The target is the SHSP domain-containing protein from Bacteria division TA06.

Target sequence: MERDDILDDVNRMRNEVEALFEDFFRFQHSLALAGGHVWRPSADCYETKAHIVIIMELAGVAAEDVEVFASARALTVRGTRRDLTPRERHRNYHKMEINFGDFEQVIPFWCSVDIDDLETSLDRGILTIRMPKEGSRPQPRTIDIE

Starting antibody Fv, heavy chain (H:) and light chain (L:), each numbered sequentially: VH: QVQLQHSGGGLEQPGGSLRISCAASGFNVKNGGFSWVRQAPGKGLQWVSTIGNVGNKKHYADSVRGRFTVSRDTSKNMVYLQMNSLRVEDTALYYCVKGIFGFGFWGQGTLVTVSS VL: DIQMTQSPATLSVSPGETVTLSCRASQSISNHLAWYRHKAGQAPMILVSGASNLASGAPARFSGSGYGTEFTLTITSLQSEDFAVYYCLQYYSSSTTFGQGTKVEVK

Here is the predicted structure of the unmutated complex.
Amino acid sequence: MERDDILDDVNRMRNEVEALFEDFFRFQHSLALAGGHVWRPSADCYETKAHIVIIMELAGVAAEDVEVFASARALTVRGTRRDLTPRERHRNYHKMEINFGDFEQVIPFWCSVDIDDLETSLDRGILTIRMPKEGSRPQPRTIDIE
Amino acid sequence: QVQLQHSGGGLEQPGGSLRISCAASGFNVKNGGFSWVRQAPGKGLQWVSTIGNVGNKKHYADSVRGRFTVSRDTSKNMVYLQMNSLRVEDTALYYCVKGIFGFGFWGQGTLVTVSS
Amino acid sequence: DIQMTQSPATLSVSPGETVTLSCRASQSISNHLAWYRHKAGQAPMILVSGASNLASGAPARFSGSGYGTEFTLTITSLQSEDFAVYYCLQYYSSSTTFGQGTKVEVK
């Protein structure tokens, strides 16, 4: 009984440590340490008075191949970049740096946002995502004439 | 509590029309994309249609293109599959799935039967 | 369309065994492959994406490998819930296709 409880505790701790390592590597720029199975697009984020704006480089990604999901804590962009290089019977690579396949980027929020009003666009390989800050929605106005 | 709840399944005749629905609760249907996947009796899984949330792009399997239309209604928090010109081979259990691929969250499915 | 062929069609094994399932694509799909487990009476569950990336919530006993046209799913130490049908899915083209399935049943 006590031996089984100890083994269960050890297994739980290992799983928690593994989850922490995955989170740690997910936020670093070097995908070599995280295994390189899911690449991470470059992104900038900024704010205006009323909005949070995220800009992401997704060259070669079609709109049907990318999905934007927001939670209360973070914005997640997931998708895949299809390998559109020409089909050749035999290729000798001398440089191989372009990432294809599944990608994911997670951007934590630094303020409260209205995630139900997210707007997205993909133009010439740049994904733009806008979300209003919580409480920044325009109020209906009565126009007074004096 | 995140849920996908199906409705609208049933029996139709060949050439008929039917709309099946998927109600989302615990999240807004603008938040991410959705897919429909079906399984005919005794057969494997078959992707049917997808609606994304970047540009609201829709796409369809060849077997249903021109007959089925996927859509979402953000005011009712619903995803729909409008099925027109139904054929016997459209008989299947239809799943509403969260996501455009990777299909990590599935509803329970609704049965559509097409027979004379 | 890209055809996905799974083998074997049926696999009879005992609990605790290690098994390998195969999936072949009719043309190269790079690493754009996912694996699903489908138990009767339940919705399918994703196990692997990107050919080798274990899905969140999938048991660690599952691992995938492959690139191009040949892919495998390995299940170490089969559990009772692993007796199910397994599907591979290609998402290389916008016309996404599943394989026909491999049934894993108790010997």

The structures and the outcomes described here are all computed predictions, not measurements, and no experiment has yet tested them.

## H:N31Y with H:G33R

We begin in CDR-H1. H:N31 lies against the target's F69 and A70, and its side chain hydrogen-bonds to the backbone of A70. H:G33 uses its own backbone to hydrogen-bond to the target's E67. The replacements are tyrosine at 31 and arginine at 33.

The modelled interaction gets much weaker, and the starting antibody remains the current lead. The model can't place either new side chain reliably, so there are no new contacts to read. A likely reason is size: both replacements are far bulkier than what they replace, in a loop that sits close to the target.

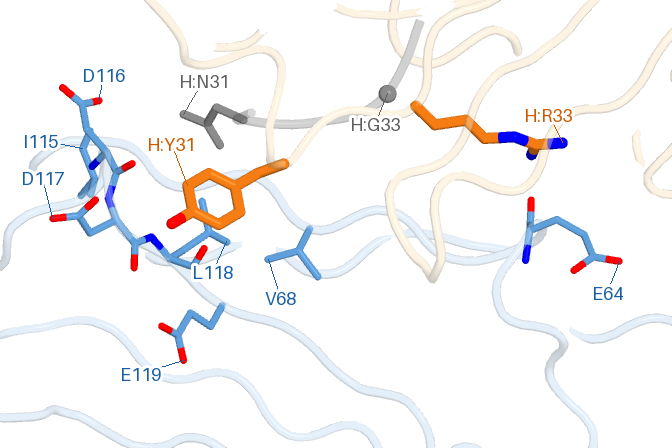
H:N31Y and H:G33R laid onto the earlier design's pose, with target residues V68, D116 and D117 among those drawn; the old side chains are gray, the new ones orange and the target blue. The close-ups each come from a single predicted structure, whose polar contacts are dashed; the discussion ignores those that don't recur across predictions.

## H:N53G with H:F101I

Next, CDR-H2 and CDR-H3. The H:N53 side chain hydrogen-bonds to the backbone of the target's V68, while its backbone bonds to T120. H:F101 rests on the target's D65, G79 and T80. The replacements are glycine and isoleucine.

Computed binding is essentially unchanged, so the lead stays put. The pose shifts. H:G53 has only slight contact with the target's E64, V66 and E67, and H:I101 now meets R78, G79, T80 and D102. H:K30 loses its salt bridge with D117, but H:N31 gains a backbone pairing with V68 and a side-chain bond to T120, and H:V54 pairs with the backbone of V66. The new bonds probably offset the lost ones.

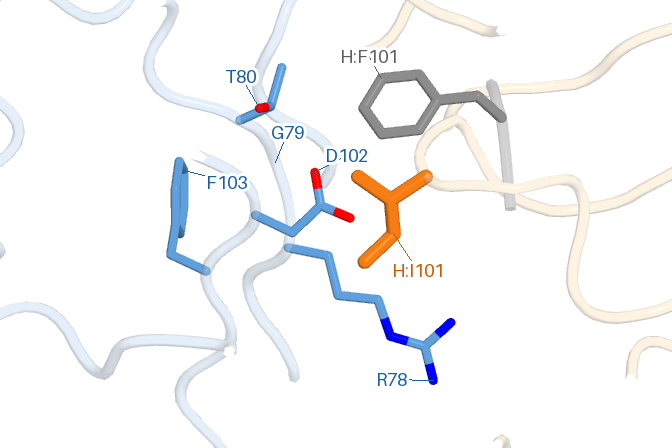
H:F101I, with the old binder laid onto the new pose, near target residues R78, G79, T80 and D102.

## H:V54I with H:I100F

H:V54, in CDR-H2, nestles against the target's A63, V66 and L127, a greasy patch. H:I100, in CDR-H3, touches D65, V66 and E67. Both replacements are larger and still hydrophobic: isoleucine and phenylalanine.

This pair is predicted to impair binding severely, and the lead is unchanged. Yet H:I54 keeps all its old neighbours and adds V68. H:F100 trades V66 for E64 and gains a backbone hydrogen bond to E67, while L:H32 lets go of G101. The contacts don't account for so large a drop.

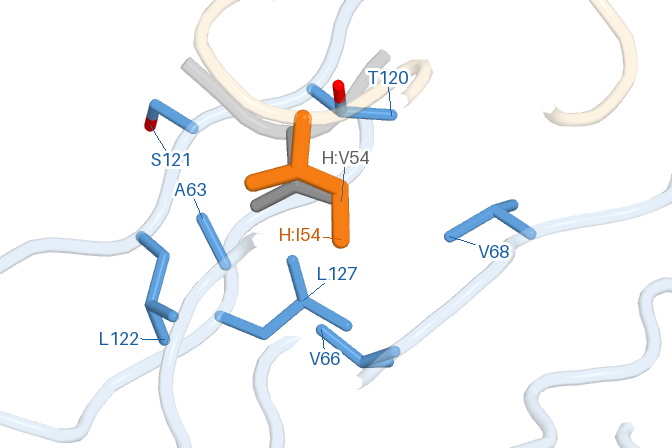
H:V54I beside target residues A63, V66, V68 and L127.

## H:K30R with L:Y91N

H:K30, in CDR-H1, forms a salt bridge with the target's D117. L:Y91, in CDR-L3, hydrogen-bonds through its backbone to R82, and its side chain both bonds to and lies against D102. Arginine replaces the lysine; asparagine replaces the tyrosine.

The prediction barely moves, and the lead holds. H:R30 now bonds to the backbone of the target's D116 instead of pairing with D117. L:N91 keeps the bond to R82 but loses D102, and H:I100 loses D65. The R82 bond likely survives because it belongs to the antibody's backbone, which the replacement leaves in place.

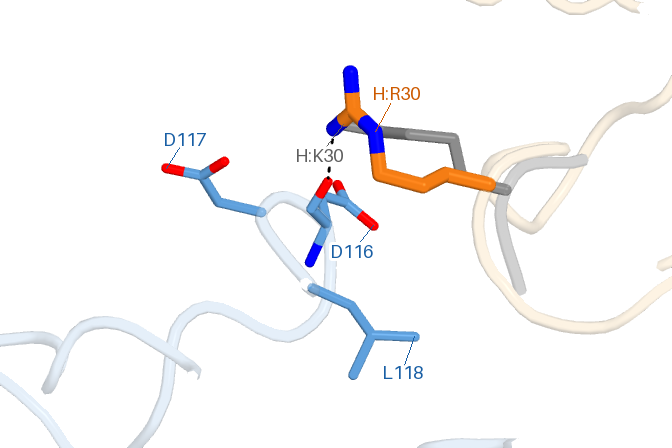
H:K30R near target residues D116, D117 and L118.

## H:G55N with L:S94Y

H:G55, in CDR-H2, only brushes the target's T120, and L:S94, in CDR-L3, only brushes R82. Asparagine goes in at the first, tyrosine at the second.

Computed binding goes up, and this design becomes the current lead. H:N55 reaches A63 and L122 and hydrogen-bonds through its side chain to the backbone of L122. L:Y94 covers E64, D65 and R82. Two small contacts are lost elsewhere, H:F101 with G79 and L:H32 with G101. The likely gain is that larger, partly polar side chains now fill space that was nearly idle, though the pair can't be split into separate credits.

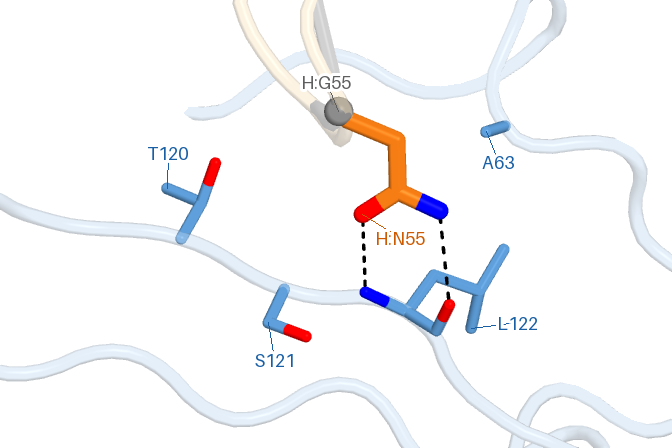
H:G55N against target residues A63, T120 and L122.

## H:H59T with H:G104D

H:H59, in CDR-H2, hydrogen-bonds to the target's E64 and lies against it. H:G104, in CDR-H3, has no steady contact with the target. Threonine and aspartate replace them.

The pair is predicted to improve binding, and it becomes the current lead. On paper that is surprising: H:T59 hardly meets E64, and H:D104 still touches nothing on the target. But the pose shifts, and H:F101 gains V66, E67 and G79. That broader aromatic contact may repay the lost bond, but which replacement brings it about is unclear.

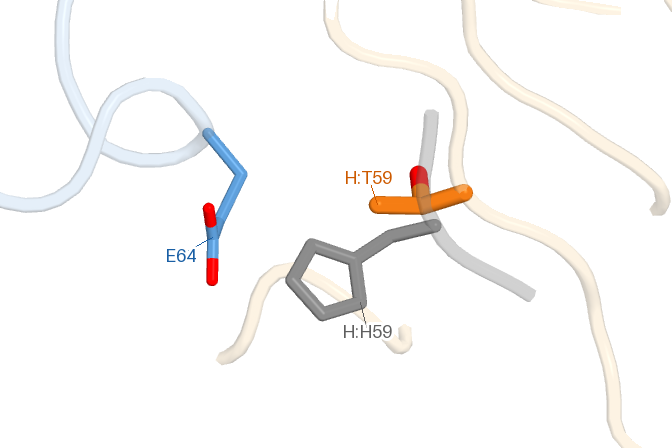
H:H59T beside target residue E64.

## H:K57A with H:F103L

H:K57, in CDR-H2, lies along the target's A63 and E64. H:F103, in CDR-H3, has no steady contact. The replacements are alanine and leucine.

The modelled interaction neither strengthens nor weakens noticeably, so the lead stays. H:A57 still touches both A63 and E64, H:L103 still touches nothing, and H:T59 now settles against E64. Lysine's long charged chain probably adds little here.

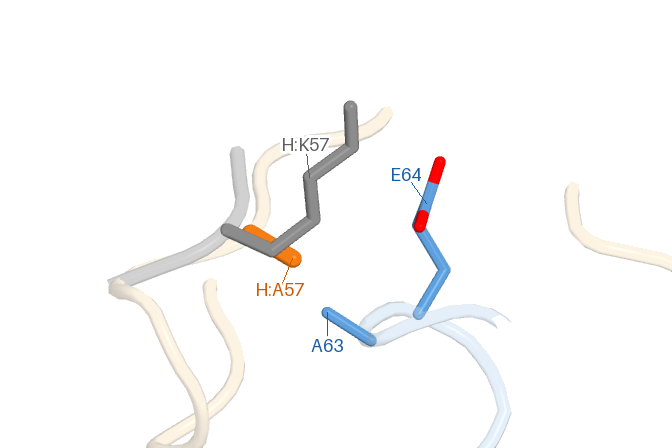
H:K57A over target residues A63 and E64.

## H:I100F with H:F101Y

Back to CDR-H3. In the current lead H:I100 touches the target's E67, and H:F101 covers D65, V66, E67 and G79. Phenylalanine goes in at 100 and tyrosine at 101.

Computed binding goes down, and the lead is kept. The pose shifts: H:F100 spreads over E67, F69, T76 and R78 and bonds through its backbone to R78, while H:Y101 is left with R78 and a hydrogen bond to E104. H:N31 also picks up F69. There is no shortage of new contact, so the likelier cost is the broad footing H:F101 gives up.

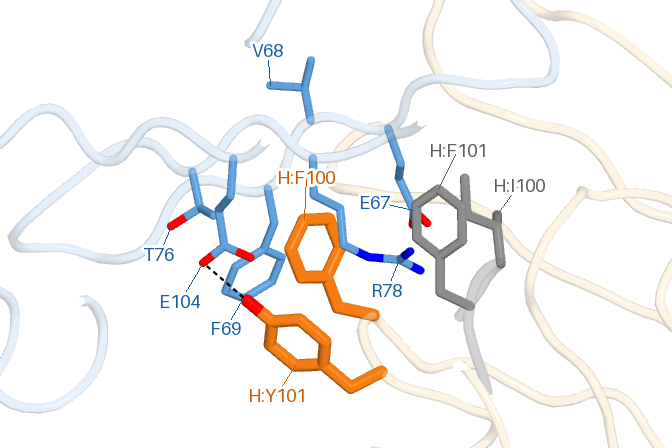
H:I100F and H:F101Y, with the old binder laid onto the new pose, near target residues E67, F69, R78 and E104.

## H:N31Y, H:G32F, H:F101N and L:Y94E

Four replacements at once. H:N31 touches the target's A70 and bonds to its backbone; H:G32 pairs backbone to backbone with V68; H:F101 covers D65, V66, E67 and G79; L:Y94 rests on E64. They become tyrosine, phenylalanine, asparagine and glutamate.

The prediction falls sharply, and the lead is untouched. None of the four new side chains can be placed with confidence. One plausible contributor is charge, since L:E94 would bring a negative group towards the target's own E64, but the four can't be separated.

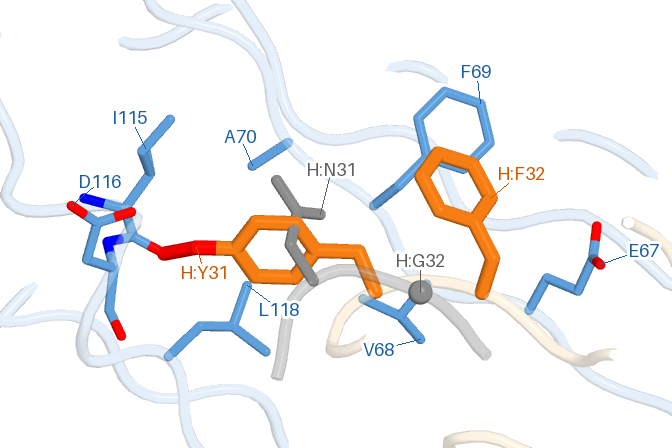
H:N31Y and H:G32F near target residues V68, F69, A70 and D116.

## H:N31L, H:G33H, H:N55Y and H:K98V

H:N31 again holds A70, and H:G33 bonds through its backbone to the target's E67. H:N55 touches A63 and L122 and bonds to the backbone of L122; H:K98, in CDR-H3, has slight contact with F69. The replacements are leucine, histidine, tyrosine and valine.

This combination is predicted to impair binding badly, so the lead remains. The antibody adopts a different pose. H:L31 moves to V68 and T120, H:H33 bonds to the backbone of E64, H:Y55 scarcely meets E64, and H:V98 lies on F69. Leucine has no polar group with which to keep the A70 bond, which is probably part of the loss.

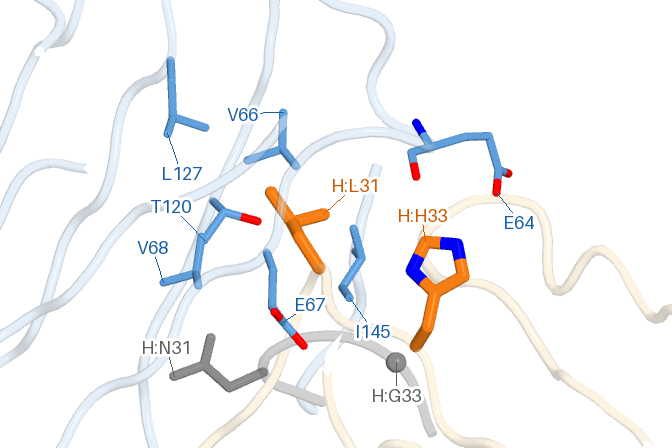
H:N31L and H:G33H, with the old binder laid onto the new pose, near target residues E64, E67, V68 and T120.

## H:N31Q with H:K57V

H:N31, still bonded to the backbone of the target's A70, becomes glutamine, which is one carbon longer. H:K57, lying on A63 and E64, becomes valine.

The modelled interaction gets weaker, and the lead stays. H:Q31 keeps A70 and adds a bond to the backbone of I115, and H:V57 keeps both its neighbours. The pose shifts, though: H:I100 gains V66, while H:K30 loses a salt bridge with E119 and H:F101 loses V66 and E67. Those losses probably outweigh the extra bond.

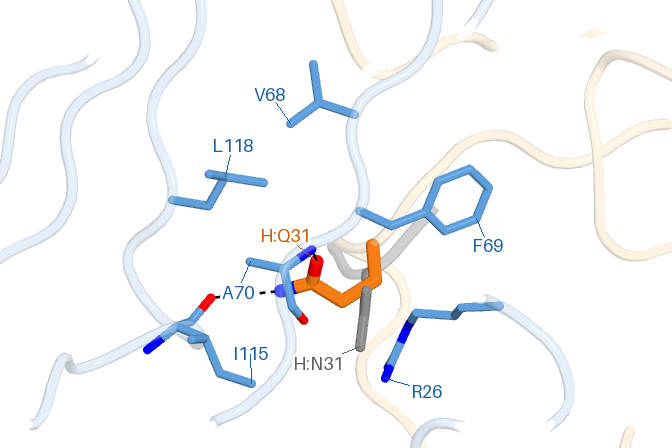
H:N31Q, with the old binder laid onto the new pose, near target residues F69, A70 and I115.

## H:K30R, H:K57A, L:S95P and L:T96W

H:K30 now forms salt bridges with the target's D117 and E119, and H:K57 lies on A63 and E64. L:S95 and L:T96, in CDR-L3, have no steady contact. Arginine, alanine, proline and tryptophan replace them.

Computed binding goes up, and this becomes the current lead. H:R30 keeps D117, gives up E119 and bonds to the backbone of D116. H:A57 keeps A63 and E64. L:P95 touches nothing, and L:W96 just grazes R82. With a shift in pose, H:T59 meets E64 and L:Y94 bonds to the backbone of E64. The extra hold on E64 may help, but no single replacement can claim the gain.

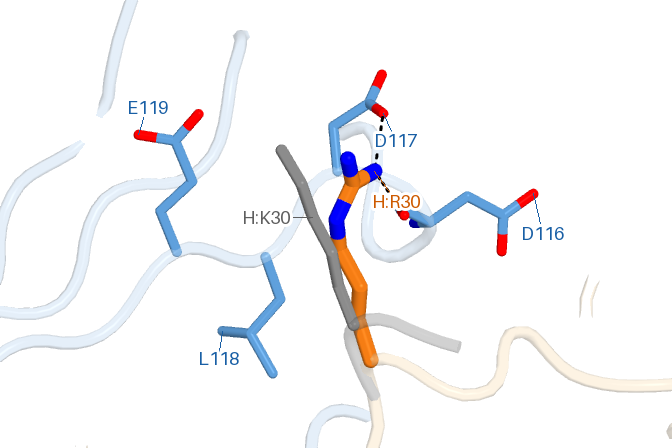
H:K30R beside target residues D116, D117 and E119.

## H:G32K with L:H32Y

Two residues share the number 32. H:G32 pairs backbone to backbone with the target's V68; L:H32, in CDR-L1, bonds to D102 and lies against it. Lysine replaces the glycine, tyrosine the histidine.

The prediction drops by a large margin, and the lead survives. L:Y32 keeps its D102 contacts. H:K32 loses the V68 pairing and only skims I115, and H:N31 swaps A70 for the backbone of L118. H:R30 gains E119 but no longer lies against D117. The likely fault is a long side chain where glycine allowed close backbone pairing.

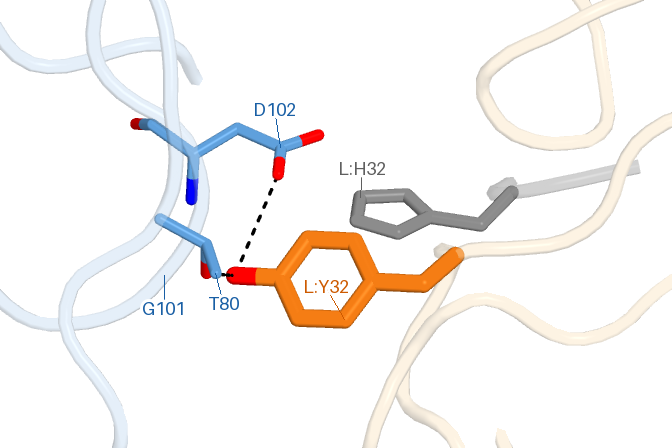
L:H32Y near target residues T80, G101 and D102.

## H:N31D with H:N55K

H:N31 bonds to the backbone of the target's A70, and H:N55 to the backbone of L122. Aspartate and lysine take their places, both charged.

Binding is predicted to suffer, and the lead stands. H:D31 keeps the A70 bond and moves against F69. H:K55 still touches A63 and L122 but loses its hydrogen bond. H:R30 gains the backbone of L118, and L:N53 gains L33. The lost L122 bond is a likely cost, though the aspartate may contribute too.

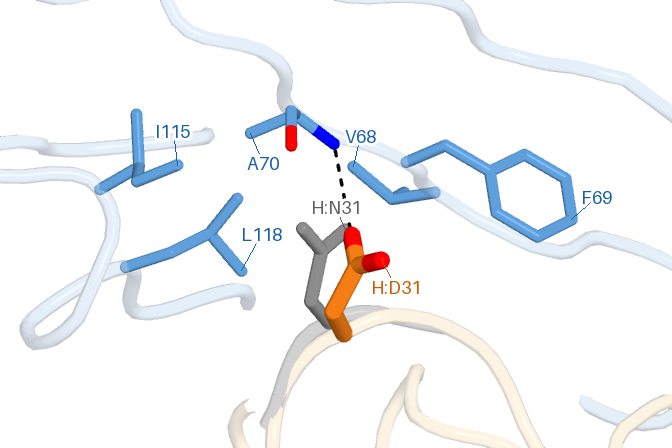
H:N31D near target residues F69, A70 and L118.

## L:S30H with L:Y92E

L:S30, in CDR-L1, has no steady contact. L:Y92, in CDR-L3, bonds through its backbone to the target's R82. Histidine and glutamate replace them.

Computed binding holds level, and so does the lead. L:H30 touches nothing, and despite a shifted pose L:E92 keeps the R82 bond, probably because the backbone makes it.

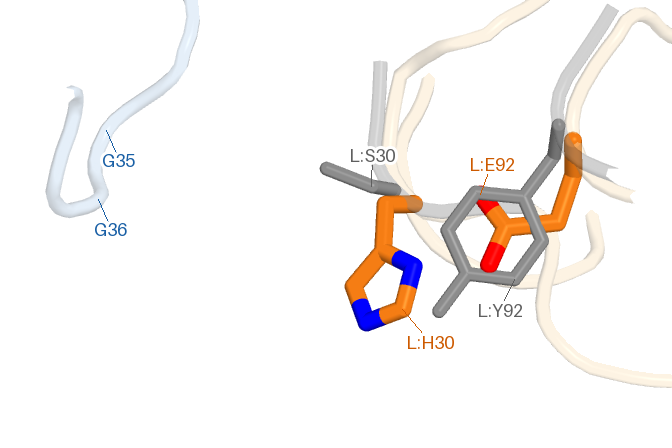
L:S30H and L:Y92E near target residues G35 and G36.

## H:G32S with H:V54D

H:G32 holds its backbone pairing with V68, and H:V54 sits among the target's A63, V66, L122 and L127. Serine and aspartate replace them.

The modelled interaction becomes far weaker, and the lead is not displaced. Neither new residue can be placed reliably. A charged aspartate is probably a poor fit for so hydrophobic a patch.

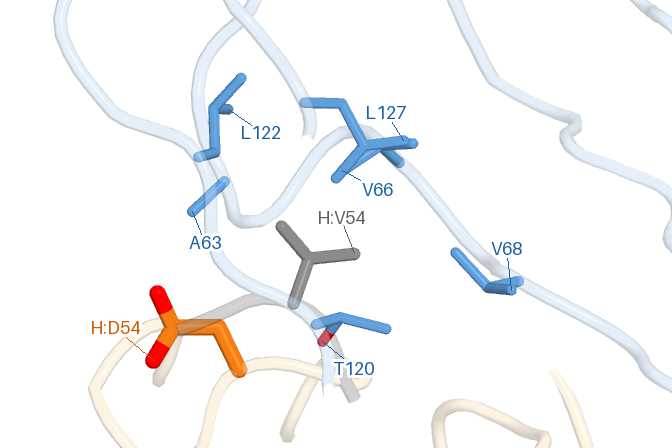
H:V54D among target residues A63, V66, L122 and L127.

## The overall best

The best design is the one carrying H:K30R, H:G55N, H:K57A, H:H59T, H:G104D, L:S94Y, L:S95P and L:T96W. Its predicted binding is far better than the starting antibody's.

Final sequence: VH: QVQLQHSGGGLEQPGGSLRISCAASGFNVRNGGFSWVRQAPGKGLQWVSTIGNVNNAKTYADSVRGRFTVSRDTSKNMVYLQMNSLRVEDTALYYCVKGIFGFDFWGQGTLVTVSS VL: DIQMTQSPATLSVSPGETVTLSCRASQSISNHLAWYRHKAGQAPMILVSGASNLASGAPARFSGSGYGTEFTLTITSLQSEDFAVYYCLQYYSYPWTFGQGTKVEVK

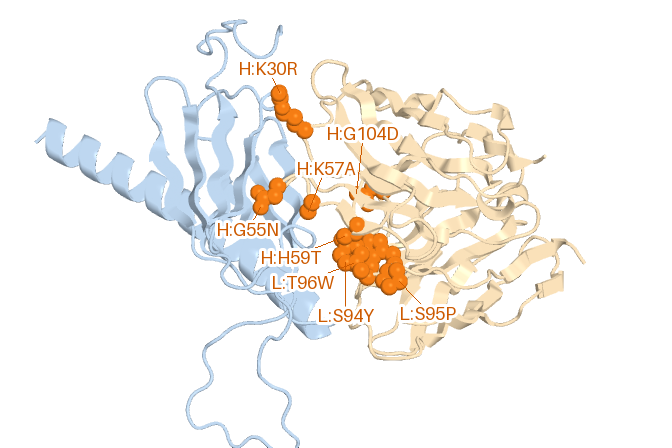
The whole final complex, with the target pale blue, the binder pale orange and the side chains changed from the start shown as orange spheres.

## What this target wants

The predictions favor a CDR-H1 that stays compact. Keep glycine at H:32 and H:33, whose backbones bond to the target's V68 and E67; every bulkier residue tried there comes with a large loss, always alongside other changes. Keep asparagine at H:31: tyrosine, leucine, glutamine and aspartate all accompany losses, even when the A70 bond survives. At H:30, a positive charge suits the acidic D116, D117 and E119, and lysine and arginine both serve.

In CDR-H2, H:54 wants valine against A63, V66, L122 and L127; avoid charge, and be wary even of isoleucine. H:55 favors asparagine, which bonds to the backbone of L122. H:57 tolerates a small, neutral alanine. In CDR-H3, isoleucine at H:100 and phenylalanine at H:101 look safest, though isoleucine at 101 costs little in one pairing.

On the light chain, tyrosine at L:94 suits E64, and glutamate there is a risk. L:92 is forgiving, since its backbone holds R82. Most of these lessons come from paired or grouped replacements, so they are leanings to test one at a time.